# Editing a minibinder against an ABC transporter ATP-binding protein

The target was an ABC transporter ATP-binding protein from the Terrabacteria group.

Target sequence: SLFLYFDLTVQQMVMLGRTPHKKLLESDKREDYAIVEEALARTNLIDYKDRSYLSLSGGEKQRVNLARTIAQQPKFMILDEPTNHLDIRYQLEILSCVKGLNIGVLAALHDLEMAAHYCDYLYAIKNGEVYAHGTPDQVLTPETIESLYQVKCQTYINPVTNGLGFAFGI

Starting binder sequence: QKLDIQVASLSGPPPDPDPDLDESSVESIVRRILDFAKKSGLKKPVIVVLQDGPSYARLILRYFQEAL

Co-folded model of the target and the binder:
Amino acid sequence: SLFLYFDLTVQQMVMLGRTPHKKLLESDKREDYAIVEEALARTNLIDYKDRSYLSLSGGEKQRVNLARTIAQQPKFMILDEPTNHLDIRYQLEILSCVKGLNIGVLAALHDLEMAAHYCDYLYAIKNGEVYAHGTPDQVLTPETIESLYQVKCQTYINPVTNGLGFAFGI
Amino acid sequence: QKLDIQVASLSGPPPDPDPDLDESSVESIVRRILDFAKKSGLKKPVIVVLQDGPSYARLILRYFQEAL
Repeated sequence: SLFLYFDLTVQQMVMLGRTPHKKLLESDKREDYAIVEEALARTNLIDYKDRSYLSLSGGEKQRVNLARTIAQQPKFMILDEPTNHLDIRYQLEILSCVKGLNIGVLAALHDLEMAAHYCDYLYAIKNGEVYAHGTPDQVLTPETIESLYQVKCQTYINPVTNGLGFAFGI
Repeated sequence: QKLDIQVASLSGPPPDPDPDLDESSVESIVRRILDFAKKSGLKKPVIVVLQDGPSYARLILRYFQEAL
């Protein structure tokens, strides 16, 4: 759209998530601002709301994009590599936020520790077939990981998260 | 059978179709995941697809979104 060429504020970008709930040319209502405020709060963007979207880092932009998605008030969310090319802090913040929404999610991730920490159920795909499926504990074993990725693998307990960690080699 | 639920996505552009992929295997996988999601309640769970290559996982997500 034309406003992709304009420097929108973070608040204005998140407000775009309300467009599917409006008639053409309908103004923003008090309820839309409340929903946007909640989305900004959930993504820790309250202090950013008047900042220029174009001035943000890639990770900050992705967080704004998540807030815009939350403002749509979805019942189910599809996440296609939502943390790709982000540094570790942004990756953790995005996945933690999504987990906290308590809605159904189908995501493609490549990071095993993120999958182990944030998902309830996994489908591991190899050569167009479901190689394994189940909870993280059932699927993310050295045997499955070695077969799926052709690496050597041991698991351990991550002392920071108390969750599943992975050591890799060739 | 489509689901009538409000869906949002967070991703870059969908991948171009890979002509070498067996779309019937993708459809079968999508139906399995969809059946699981329906039985588990669409208000949860967080389901993750893992693969050491992007082609099948991204296509599965695309077809799943279309099936909802």

All structures and outcomes here were predicted rather than measured, and real binding may differ.

## 1. P13E and L42F

The mutant with P13E and L42F was far inferior to the starting baseline by the score. Binder loop residue L42 had rested against target F76 and formed a backbone hydrogen bond with target G104. The bulkier phenylalanine kept only the F76 contact, and binder L10 lost touch with target Q62. Loop position 13 had no stable contact in either form. Neither edit could be blamed alone, and both were dropped.

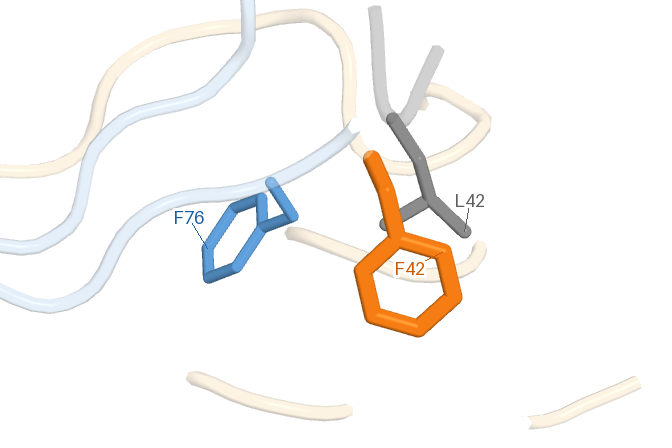
L42F beside target F76, with the old side chain gray, the new one orange and the target blue. Only one of the repeated predictions is pictured each time, with dashes for its possible hydrogen bonds; some don't hold up in repeat predictions, and the text doesn't count them.

## 2. L10I and L42V

With L10I and L42V, predicted binding was much weaker, so the baseline stood. L10, in the binder's first strand, had nestled among target Q62, N65, L66 and L79, while binder L42 met target F76. Both replacements branch closer to the backbone than leucine and may have fitted poorly, but the mutant could not be placed reliably enough to tell.

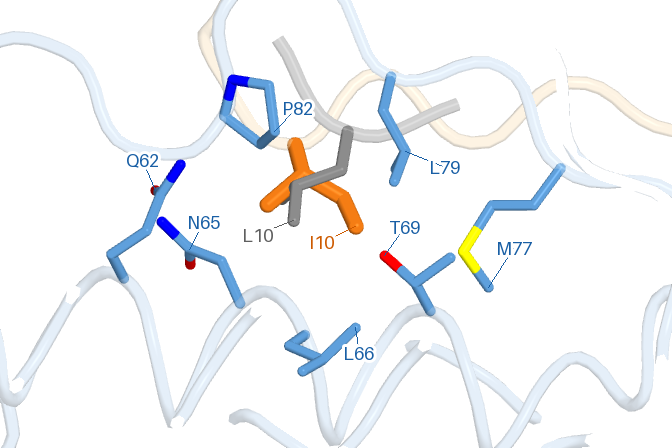
L10I, overlaid on the earlier design's pose, near target Q62, N65, L66 and L79.

## 3. S9T and P45R

Together, S9T and P45R outperformed the baseline in silico and were carried forward. First-strand position 9 touched target I78 before and after. In the second strand, P45 had shared a backbone hydrogen bond with target V105. R45 instead paired with the backbone of target D120 and Y121, formed a salt bridge with D120 and hydrogen-bonded to target Y118, despite the nearby positive charge of target K99.

The strand's pairing also slid by one residue, with binder K44 taking over the bond to V105. Replacing proline, which lacks a backbone NH, may have allowed this, although neither edit was tested alone.

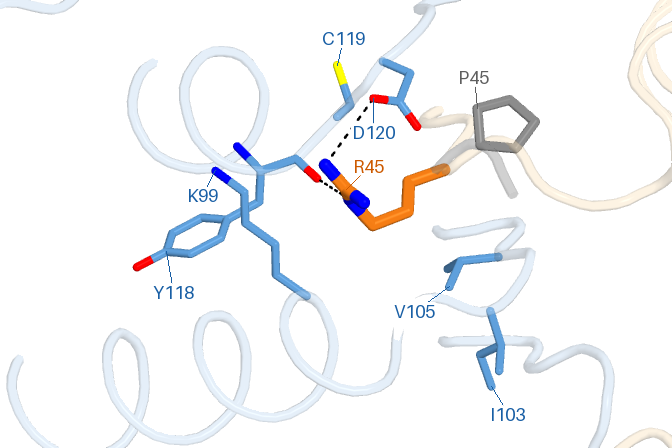
P45R among target K99, V105, Y118 and D120.

## 4. I47G

I47G was superior by the score and joined the baseline. In the shifted second strand, the isoleucine had pressed against target L109, A115 and C119. Glycine gave up that packing but preserved the backbone hydrogen bonds to target Y121 and Y123. Losing hydrophobic contact is usually costly, so the isoleucine may have been crowding this site.

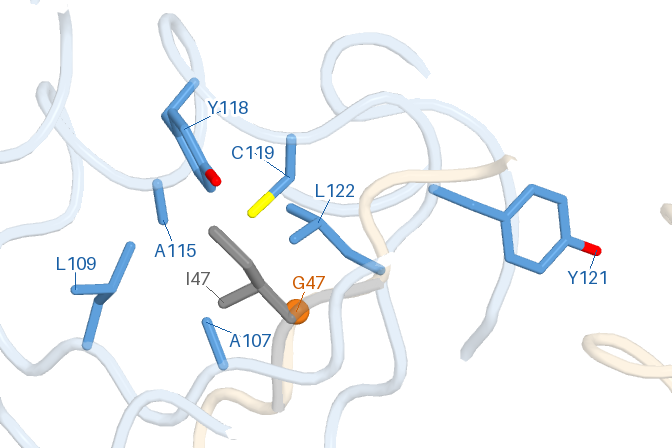
I47G near target L109, A115, C119 and Y121.

## 5. K44R and V49I

K44R and V49I left predicted binding about the same and were not kept. Both lay in the binder's second strand. R44 added a salt bridge with target D120, while binder R45 stopped packing against that aspartate. V49 had touched target A124, and isoleucine also reached target L112 and L148. The extra contacts brought no net benefit.

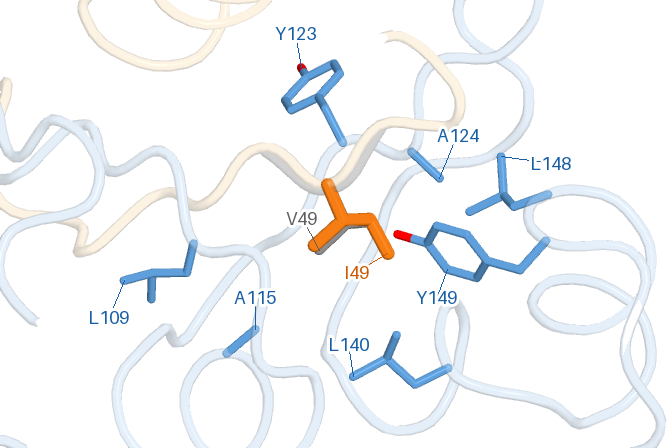
V49I near target Y123, A124 and L148.

## 6. I29V and L50Y

The combination of I29V and L50Y roughly matched the baseline in silico and was set aside. In the binder's first helix, the shorter V29 retained target I125 but lost G128 and V130. In the second strand, Y50 exchanged leucine's contact with target I125 for A108 and hydrogen-bonded to target E81. These changes may have been minor or may have cancelled out.

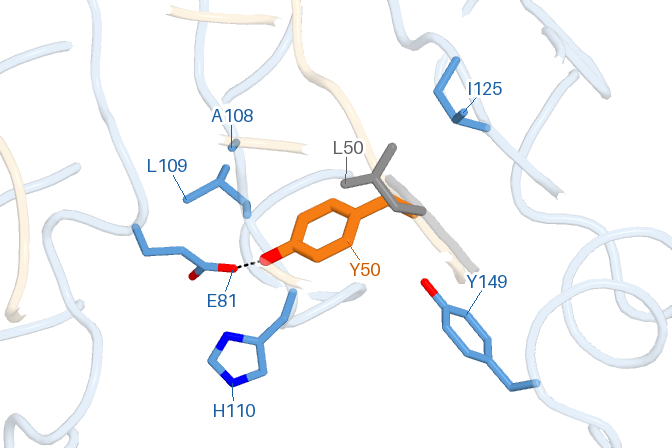
L50Y among target E81, A108, I125 and Y149.

## 7. G12N and S25K

Carrying G12N and S25K, this mutant underperformed in silico and was discarded. Binder loop residue G12 had formed backbone hydrogen bonds with target D80 and E81, which asparagine traded for a bond to target N84. Glycine's flexibility may have suited this loop. In the first helix, S25K moved a hydrogen bond from the backbone of target G128 to that of N127. Either edit could have been responsible.

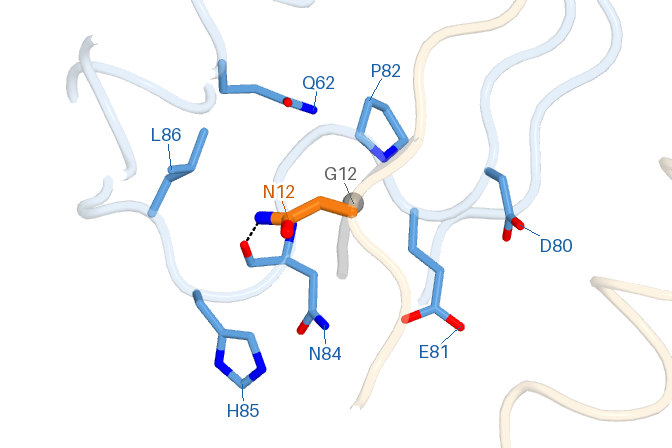
G12N beside target D80, E81 and N84.

## 8. Q51G

Q51G made little difference by the score, and the baseline remained. Just past the binder's second strand, glutamine had touched target K126 and L148 and hydrogen-bonded to the backbone of target I125 and N127. Glycine only grazed the target, suggesting that those contacts contributed little overall.

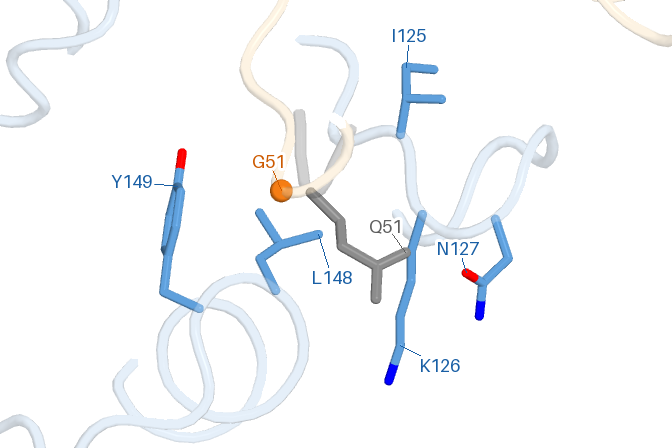
Q51G near target I125, K126, N127 and L148.

## 9. Q6P and V49I

After Q6P and V49I, predicted binding was essentially unchanged, and neither was retained. Just before the binder's first strand, proline preserved glutamine's contact with target P74 and the backbone bonds to K75 and F76, while adding packing against K75. Binder I49 again reached target L112 and L148 without evident gain.

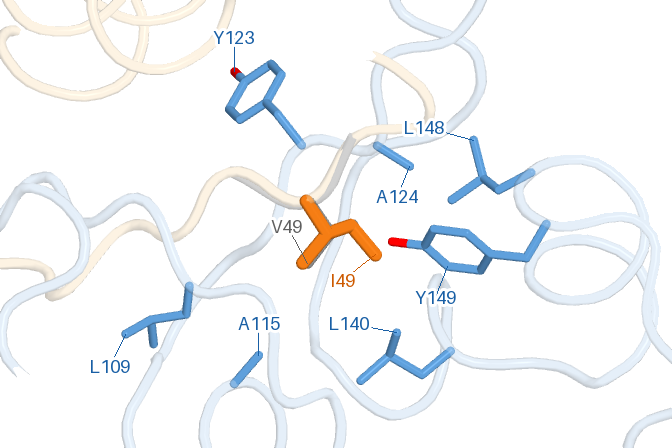
V49I with target L109, A124, L148 and Y149.

## 10. G12S and R45F

The G12S and R45F mutant was inferior by the score, leaving the baseline in place. Binder S12 still bonded to target D80 and E81, but the E81 bond no longer joined backbone to backbone. Binder F45 kept its strand pairing and gained contacts with target V98, A107 and C119, while losing the salt bridge to D120 and the hydrogen bond to Y118. This comparison could not separate the two edits.

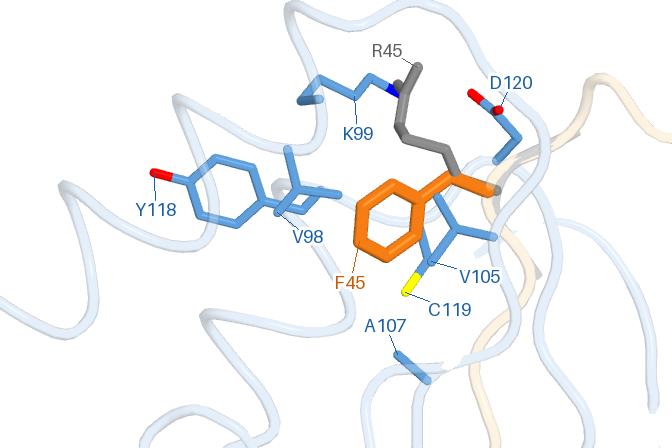
R45F among target V98, K99, A107, C119 and D120.

## 11. S25K and P54R

S25K with P54R gave weaker predicted binding, and both were dropped. Binder K25 again bonded to the backbone of target N127 in place of G128. In the second helix, P54 had made no lasting contact, and arginine only brushed target E81 and N84. Two underperforming mutants now shared S25K, casting suspicion on it without isolating it.

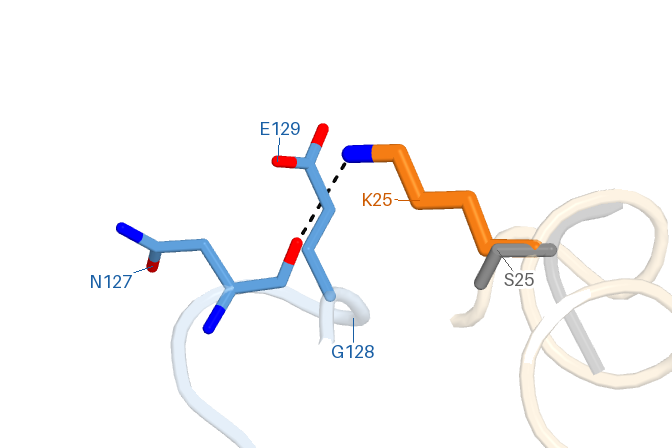
S25K beside target N127, G128 and E129.

## 12. Q6P and R32Q

Q6P and R32Q scored about level with the baseline and were not adopted. Binder P6 again lay against target P74 and K75 with its backbone bonds intact. In the first helix, Q32 kept arginine's contact with target V130 and added a hydrogen bond to target Y123, so a positive charge there appeared unnecessary.

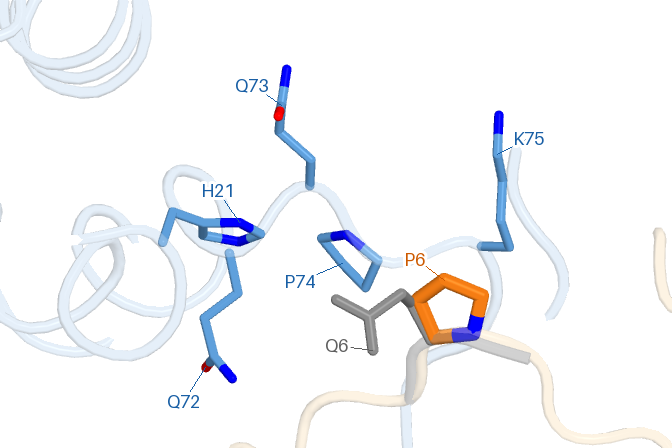
Q6P near target Q73, P74 and K75.

## 13. R45F

On its own, R45F performed much like the baseline in silico, and arginine stayed. The ring lay against target K99, V105, Y118 and C119, and backbone pairing persisted. The salt bridge to target D120 thus seemed dispensable, perhaps because aromatic packing compensated. This pointed to G12S, alone or in combination, as the liability in mutant 10.

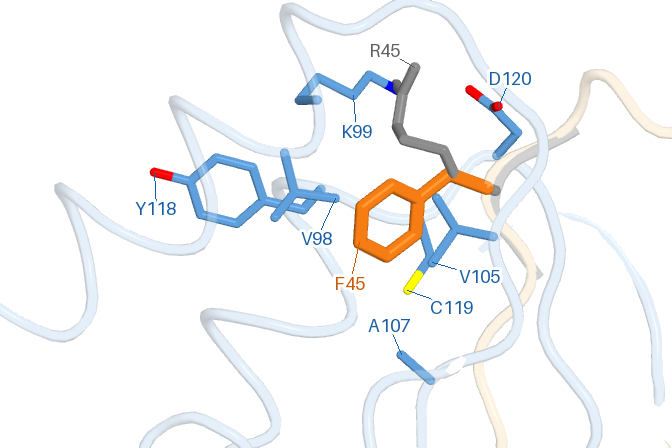
R45F among target K99, V105, Y118, C119 and D120.

## 14. I29V

I29V alone was comparable to the baseline by the score and was not kept. As in mutant 6, the binder's valine held on to target I125 and lost G128 and V130. A smaller hydrophobic side chain apparently sufficed on this helix face.

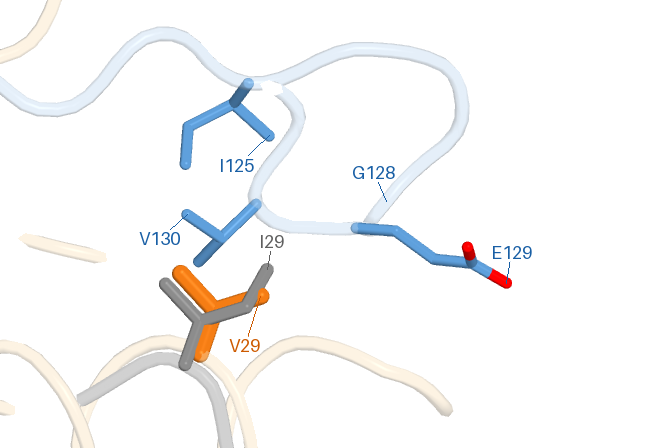
I29V beside target I125, G128 and V130.

## 15. R45I

With R45I, predicted binding was weaker, and the baseline kept arginine. Like phenylalanine, isoleucine preserved backbone pairing and lost the salt bridge to target D120, so that loss alone was an unlikely explanation. Unlike arginine and phenylalanine, it did not pack against target Y118. Its shorter, beta-branched side chain may have lacked the reach.

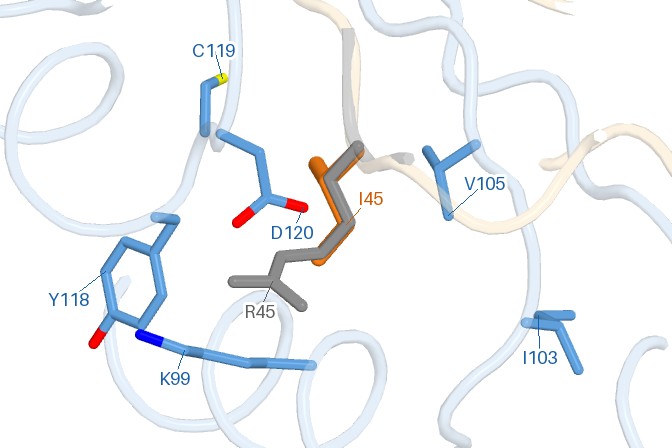
R45I near target K99, V105, Y118 and D120.

## 16. P54S and L61P

The mutant combining P54S and L61P underperformed in silico and was rejected. Both edits lay in the binder's second helix, where position 54 had no persistent contact either way. L61 had covered target I78, D80, L106 and A108, whereas proline reached only D80 and A108. Lost hydrophobic packing and proline's tendency to disrupt helices were plausible causes, though L61P was not tested alone.

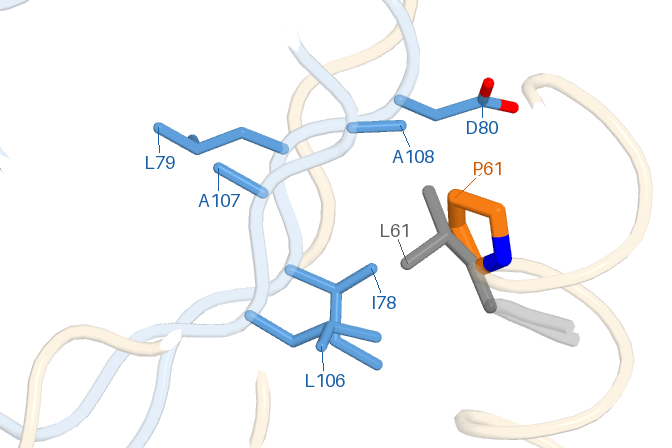
L61P among target I78, D80, L106 and A108.

## The final design

The best design carried S9T, P45R and I47G. It was far superior to the start by the score, and its interface was predicted with confidence.

Final binder sequence: QKLDIQVATLSGPPPDPDPDLDESSVESIVRRILDFAKKSGLKKRVGVVLQDGPSYARLILRYFQEAL

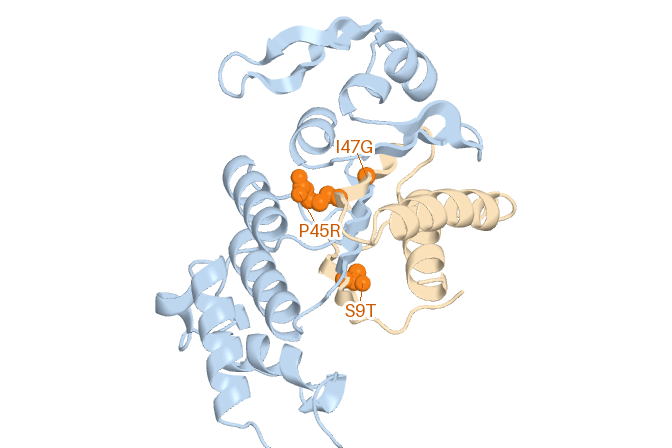
The final complex, with the target pale blue, the binder pale orange and the side chains that differ from the start as orange spheres.

## What the predictions favored

The predictions favored a binder that paired its strands with the target's backbone: binder positions 6 to 12 along target K75 to E81, and binder positions 44 to 51 against target V105 to A107 and D120 to I125. Hydrophobic side chains accompanied this pairing, with binder L10 against target L66 and L79, binder L42 against target F76, and binder L61 and F64 over target I78 and L106.

In the binder's second strand, the preference was for arginine or phenylalanine at 45, both able to reach target Y118, and for glycine over isoleucine at 47. Added contacts at binder 44 and 49 brought no evident gain, and smaller residues were tolerated at 29 and 51.

The predictions argued against isoleucine at binder 45. Less certainly, since the edits came in pairs, they also disfavored replacing binder L10, G12 or L42, putting lysine at 25 and introducing proline into the helix at 61.